The target was the UPF0301 protein Noc_0368 from Nitrosococcus oceani, or possibly one domain of it: MKTMCYFRNHFLIAMPALDDVNFARTVTFICEHNQDGAMGIIINRPLSITLDQMLQHIKVKDCPQEVGEMPVFLGGPIQQERGFVLHRPIGQWETTLRVGDEVGITTSRDILDAITQGKGPPQTLIALGYAGWGPNQLEQELAENAWLSTPANSTVVFDTPYQQRWEAAAALAGVDLSRLSGEIGHA

The starting design was a 66-residue minibinder: MSELEKRAEEVAEQTKKYLEENFDVDVSFLIAEIYDGNGDPQFWVIIFYRLKGEDDWRMLVFNVFQ

Backbone model:
Amino acid sequence: MKTMCYFRNHFLIAMPALDDVNFARTVTFICEHNQDGAMGIIINRPLSITLDQMLQHIKVKDCPQEVGEMPVFLGGPIQQERGFVLHRPIGQWETTLRVGDEVGITTSRDILDAITQGKGPPQTLIALGYAGWGPNQLEQELAENAWLSTPANSTVVFDTPYQQRWEAAAALAGVDLSRLSGEIGHA
Amino acid sequence: MSELEKRAEEVAEQTKKYLEENFDVDVSFLIAEIYDGNGDPQFWVIIFYRLKGEDDWRMLVFNVFQ
Repeated sequence: MKTMCYFRNHFLIAMPALDDVNFARTVTFICEHNQDGAMGIIINRPLSITLDQMLQHIKVKDCPQEVGEMPVFLGGPIQQERGFVLHRPIGQWETTLRVGDEVGITTSRDILDAITQGKGPPQTLIALGYAGWGPNQLEQELAENAWLSTPANSTVVFDTPYQQRWEAAAALAGVDLSRLSGEIGHA
Repeated sequence: MSELEKRAEEVAEQTKKYLEENFDVDVSFLIAEIYDGNGDPQFWVIIFYRLKGEDDWRMLVFNVFQ
């Protein structure tokens, strides 16, 4: 019986016609989806700041250069003061939610401390804030064709340059976004 | 400096002044630029603060946009 369809561990890919300034041309990695709503992280909107620039303000010492040069992403419009780390492998951090078999999302400080000491997971994405949907809201937006959805791929999250993630995620679903501008014909 | 960026700096300075006048805190801030889906700039004002004598920093974020 398949009366409920949830999109945990999927990408939501903004259709070209979506003009919400928070979500236009975004890829959102859905970390949780159930009857109470959904939560995700936008993975292709970097802030103009690096991790090192933030760490200087919070008294974190001696970050390795390659770690400090990591971009910090706008994960979404909700609670932008909250940090989230997407990471592979899942590991054993204090507040990790498993999103699928490979990827965890962690909010505890232990992962940030490890990252800044060069002892973090080999693949990370650091975000401030998240995207959220209330009960049935994501389902309604999908029914209205606001989003293309596809099973997530950790290569897009961690290995694909962020400028290419929107088109790369759509390609996973077999869609060339340049051919969908303004004239959408999918079922 | 754009008018929007100047506004972001004003928000940052006003917030810093408010916090320092009303609480016993250290305050620092950062202004980050981001572009929305239409290519228009927005600015985040990121405020770091902590109680004096403590090591635990907290953060506030304000969006400044057109």

The site combined a helical stretch of the target (Gln53, Met54, His57, Ile58) with the loop from Arg45 to Ile49, other loop residues (Val21, Arg25, Leu74, Gln80, Glu81) and the strand residue Leu128. The binder met it with three strands. The first paired with the backbone of target Ser48 through Glu33 and presented Leu30, Ala32 and Ile34. The second supplied Trp44 and Phe48, and the third Met59 and Val61.

All structures were computed, and each effect came from comparing predicted interfaces, with nothing measured. A script made each candidate by one replacement in the incumbent, the best binder design up to that point.

Replacing Trp57 with Asn left predicted binding unchanged, and the starting design stayed the incumbent. From a binder loop, the tryptophan had rested against target Ile58 and Lys59, while asparagine reached only Ile58. The large ring's contact with Lys59 therefore seemed to contribute little.

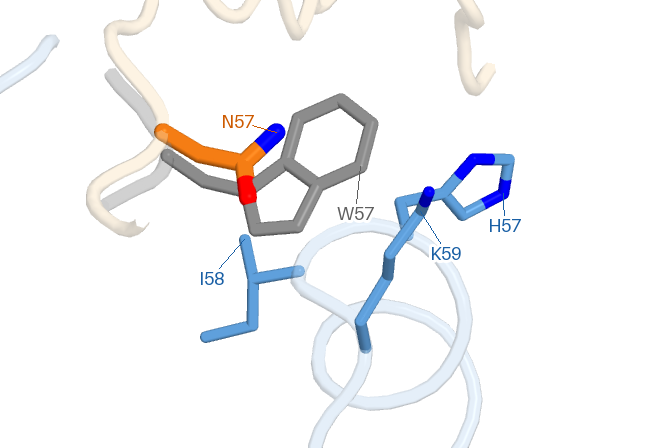
Binder Trp57 to Asn, with the old side chain in gray, the new one in orange and target His57, Ile58 and Lys59 in blue. The close-ups each come from a single predicted structure, whose polar contacts are dashed; the description keeps to bonds found in a majority of the models.

Asp56 to Glu, in the same loop, was predicted to be tolerated, without a gain that would carry it forward. Aspartate had formed a salt bridge with target Arg109, whereas the longer glutamate found no lasting partner. That charge pair was apparently dispensable.

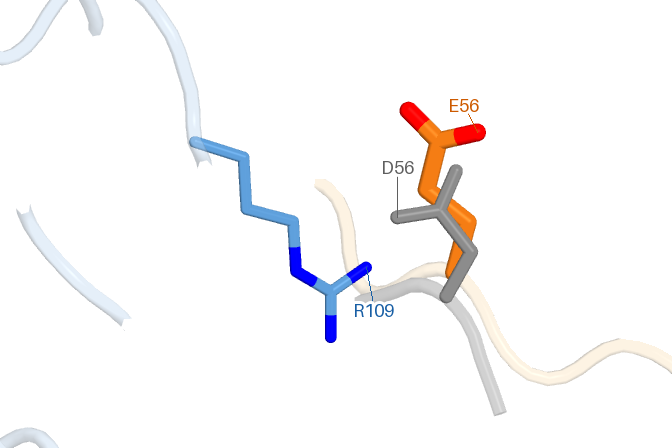
Binder Asp56 to Glu, shown with target Arg109.

Leu60 to Val, on the third strand, was predicted to be harmless but was not adopted. Leucine had only grazed target Glu81, so there was little direct contact to lose. The candidate's placement on the target was uncertain, however, which left valine's contacts unknown.

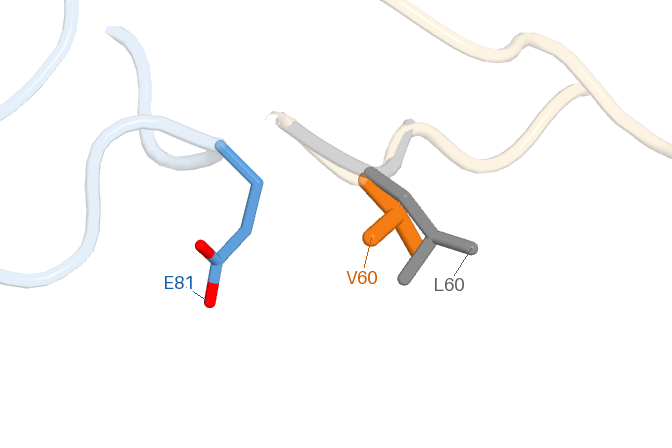
Binder Leu60 to Val, shown with target Glu81.

With Asp36 changed to Gln, the modelled interface was about as good as before, and the incumbent stood. Both loop side chains lay against target Val21, a nonpolar neighbor, suggesting that the negative charge was not needed in this design.

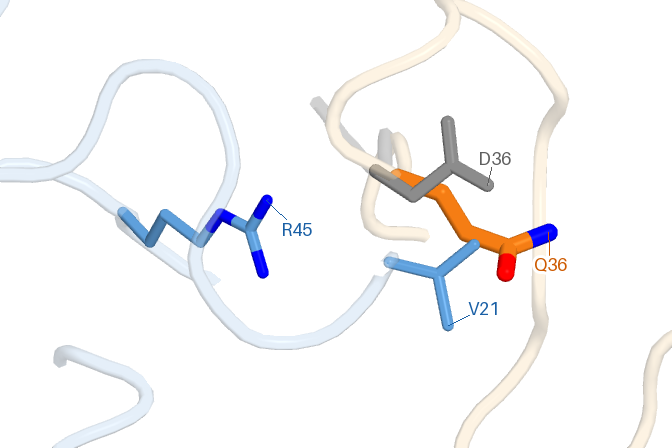
Binder Asp36 to Gln, with target Val21 and Arg45.

Met59 to Asn decreased predicted affinity and was dropped. Methionine had extended from the third strand to target Glu81 and Leu128, and the candidate could not be positioned reliably. A short polar amide was probably a poor substitute for a long, flexible, nonpolar chain there.

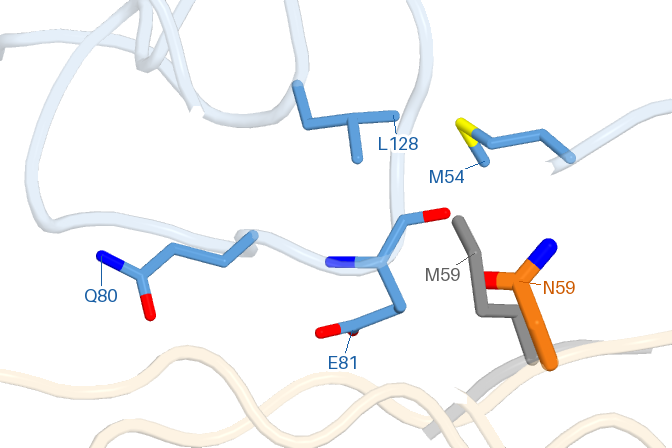
Binder Met59 to Asn, with the variant laid onto the earlier design's pose beside target Met54, Gln80, Glu81 and Leu128.

Leu30 to Ser was predicted to be damaging, so leucine stayed. It had spanned target Ile49 and the helix residues Gln53, Met54 and His57. No dependable arrangement emerged with serine, which was presumably too small and polar to cover this junction of loop and helix.

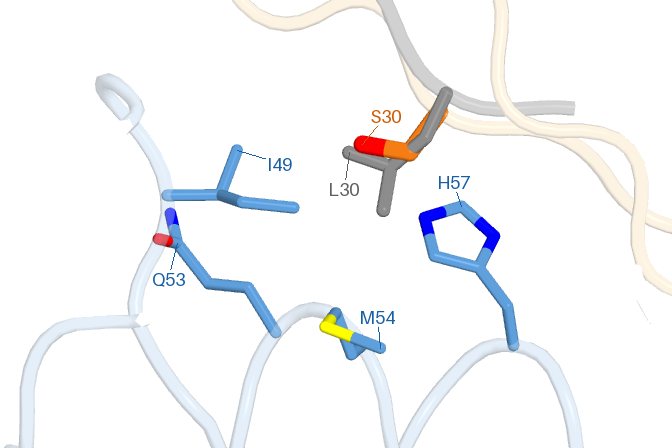
Binder Leu30 to Ser, with target Ile49, Gln53, Met54 and His57.

Ile46 to Val, on the second strand, reduced predicted binding and was discarded. Isoleucine had made only glancing contact with target Ile49 and Leu128, and the candidate's binding mode was unresolved. Such slight contacts did not explain the cost of removing one carbon.

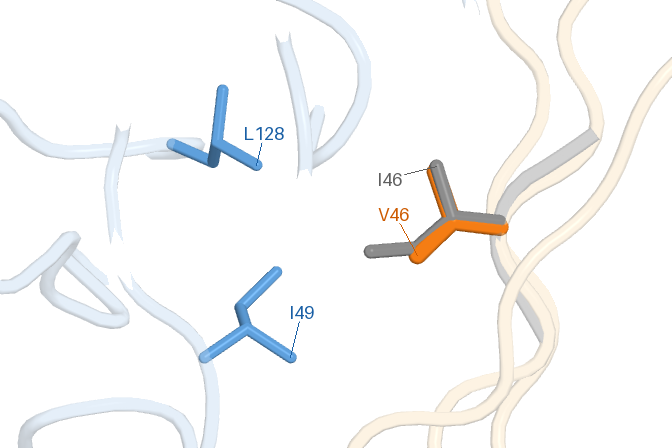
Binder Ile46 to Val, with target Ile49 and Leu128.

Asn38 to Tyr increased predicted affinity, and this candidate became the incumbent. The loop asparagine had hardly reached target Asp19 and Val21, whereas tyrosine lay against target Arg25. An aromatic ring offers a broad face to an arginine side chain, which may have helped anchor the loop.

Other contacts shifted too. Binder Asp36 exchanged target Val21 for a salt bridge with Arg25, and binder Gln42 gained a hydrogen bond to target Arg45. Binder Ala32 switched from target Ile49 to Leu47, and binder Trp44 lost target Leu128. Some of the benefit may have come from this wider adjustment.

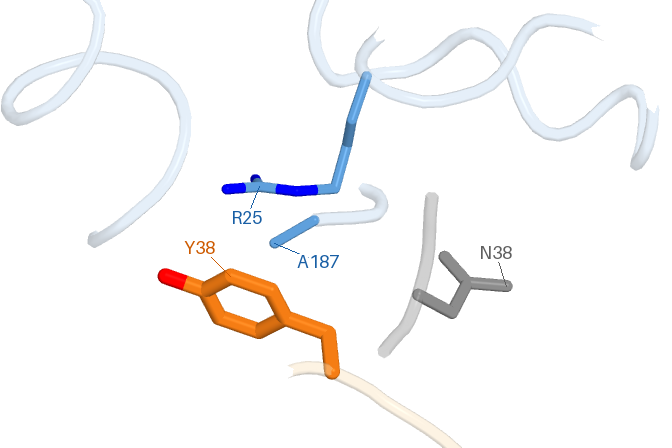
Binder Asn38 to Tyr, with the old binder laid onto the new pose and target Arg25 and Ala187 drawn.

When Phe48 was replaced by Trp, the modelled interface deteriorated sharply, and phenylalanine was retained. Its ring had sat against Met54, His57 and Ile58 of the target helix. The tryptophan candidate had no trustworthy placement, perhaps because the larger double ring could not fit the same space.

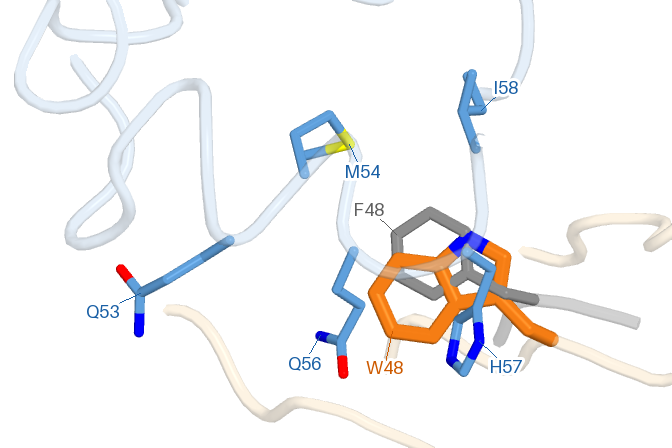
Binder Phe48 to Trp, with target Gln53, Met54, Gln56, His57 and Ile58.

Trp44 to Tyr improved predicted binding and joined Tyr38 in the incumbent. Tryptophan had touched target Leu47, Leu74 and Gln80, of which tyrosine kept only Leu74. Binder Ala32 regained target Ile49, while the links from binder Asp36 to target Arg25 and from binder Gln42 to target Arg45 disappeared. The smaller ring may have let the strands settle better, although the contacts alone did not account for the gain.

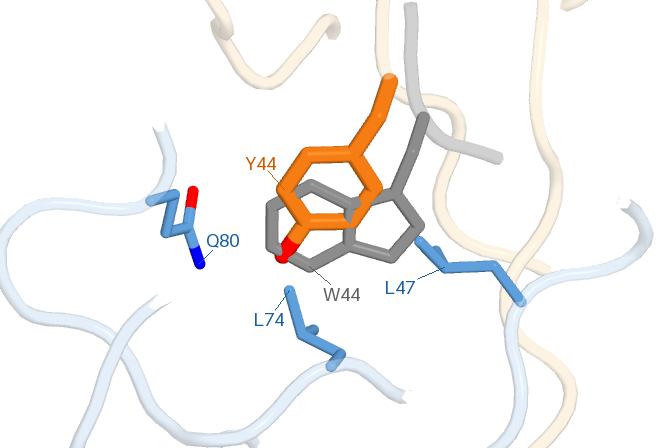
Binder Trp44 to Tyr, with target Leu47, Leu74 and Gln80.

Ala32 to Ser was predicted to be very harmful and was rejected. Alanine had nestled against target Leu47 and Ile49. Serine kept Leu47, lost Ile49 and formed hydrogen bonds to the backbone and side chain of target Ser48. Those bonds apparently did not repay the cost of putting a hydroxyl group among nonpolar side chains.

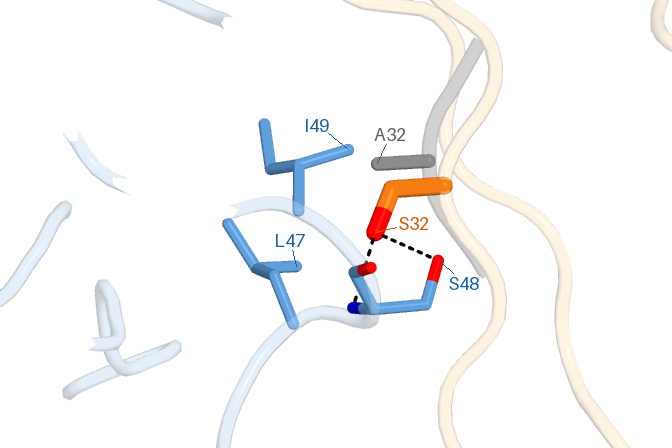
Binder Ala32 to Ser, with target Leu47, Ser48 and Ile49.

Met59 to Ser caused a large decrease in predicted affinity, leaving the incumbent in place. Methionine by then lay against target Met54 and Glu81. Serine traded that packing for a hydrogen bond between its backbone and that of Glu81, while binder Ala32 lost target Ile49 and binder Tyr38 lost target Arg25. Together with the asparagine result, this suggested that the position needed nonpolar reach.

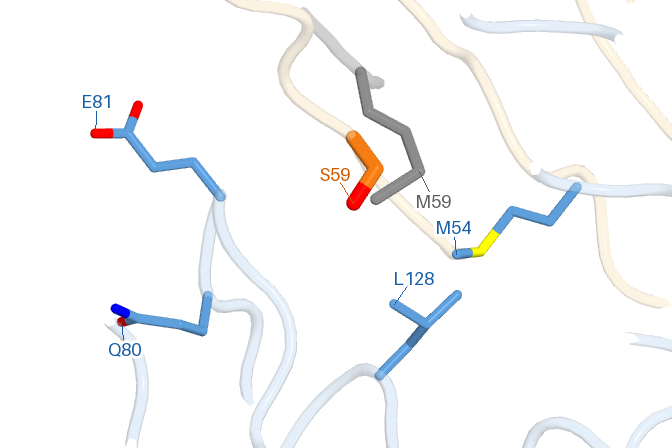
Binder Met59 to Ser, with target Met54, Gln80, Glu81 and Leu128.

Glu33 to Ile was predicted to be neutral and was not carried forward. Both residues made the same hydrogen bonds to target Ser48 through their own backbone, which probably explained why such different side chains were interchangeable. Elsewhere, binder Ile34 picked up target Pro46, and binder Tyr38 parted from target Arg25.

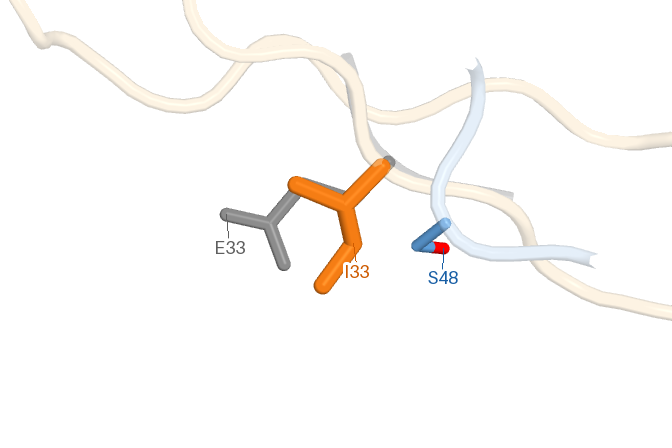
Binder Glu33 to Ile, shown with target Ser48.

Ile34 to Leu was predicted to be advantageous and entered the incumbent alongside both tyrosines. Isoleucine had contacted target Arg45, Leu47 and Leu74. Leucine retained only Arg45, but the salt bridge between binder Asp36 and target Arg25 returned. Moving the side chain's branch away from the backbone may have helped the adjoining loop take a better position.

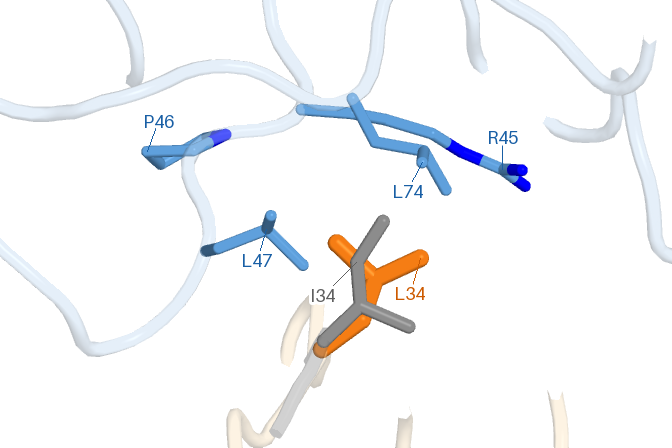
Binder Ile34 to Leu, with target Arg45, Pro46, Leu47 and Leu74.

With Phe48 changed to Tyr, predicted binding was reduced, and the candidate was set aside. Tyrosine stayed against target His57 and hydrogen-bonded to the backbone of Met54, but gave up phenylalanine's packing against Met54 and Ile58. Binder Leu30 and Met59 also lost target Met54. As with tryptophan, enlarging the phenyl group seemed to upset a close fit along the helix.

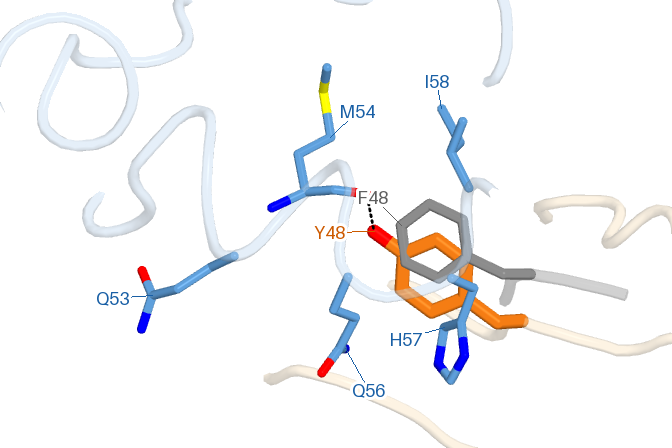
Binder Phe48 to Tyr, with target Gln53, Met54, Gln56, His57 and Ile58.

Gln42 to Glu, on the second strand, made no appreciable difference to predicted affinity, so glutamine remained. In this incumbent it only brushed target Val21 and Arg45, and glutamate only brushed Val21. The added negative charge produced no salt bridge with the nearby arginine.

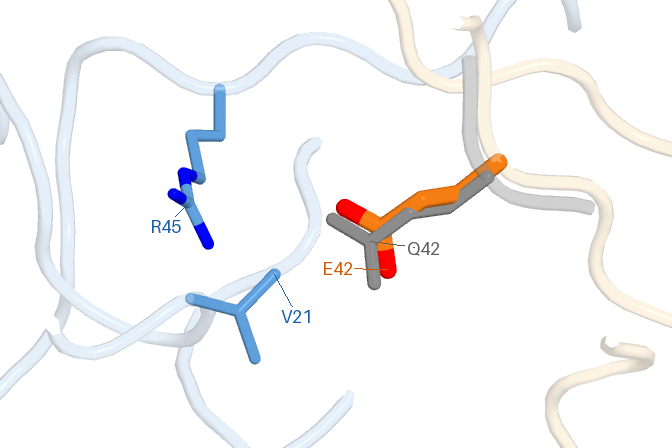
Binder Gln42 to Glu, with target Val21 and Arg45.

Ala32 to Val greatly reduced predicted binding and was not kept. Valine touched target Leu47 and Ile49 as alanine had, but binder Leu30 lost target Gln53, and binder Met59 shifted from target Met54 to Leu128. The extra bulk probably pushed the strands out of their earlier fit. Taken with serine, this pointed to a space suited to a side chain both small and nonpolar.

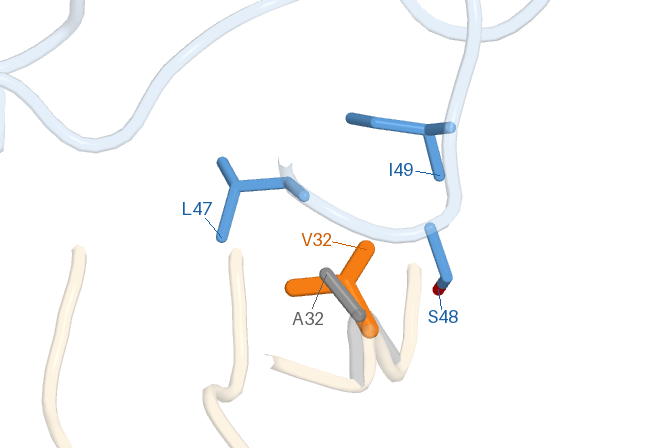
Binder Ala32 to Val, with target Leu47, Ser48 and Ile49.

The best design overall carried Asn38 to Tyr, Trp44 to Tyr and Ile34 to Leu. Its interface was confidently modelled, and its predicted binding was greatly improved over the start.

Its sequence was: MSELEKRAEEVAEQTKKYLEENFDVDVSFLIAELYDGYGDPQFYVIIFYRLKGEDDWRMLVFNVFQ

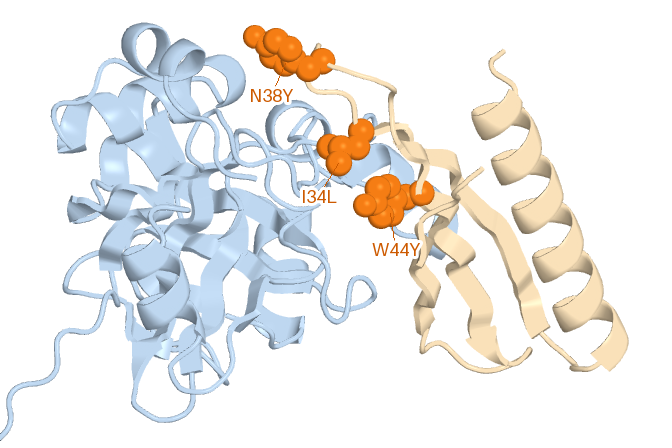
The whole final complex, with the target in pale blue, the binder in pale orange and the side chains that differ from the start as orange spheres.

Against the target helix, the predictions favored closely fitted nonpolar side chains: leucine at binder position 30, phenylalanine at 48 and methionine at 59, all meeting target Met54. Along the adjacent target loop, they favored alanine at 32 against Leu47 and Ile49, while position 33 paired with Ser48 through its backbone and accepted either side chain tried. Across the rest of the site, they preferred leucine at 34 beside target Arg45, tyrosine at 44 against target Leu74, and tyrosine at 38 against target Arg25, which also paired with binder Asp36. Isoleucine was preferred to valine at 46, for reasons that remained unclear.

The replacements to avoid, according to the predictions, were short polar residues at binder positions 30 and 59, larger aromatics at 48, and either a hydroxyl or added bulk at 32. Those tried at 36, 42, 56, 57 and 60 mattered little in the designs where they were made. New hydrogen bonds at 32, 48 and 59 did not compensate for lost packing, so the predictions favored preserving the nonpolar fit around target Ile49 and Met54 over adding polar contacts there.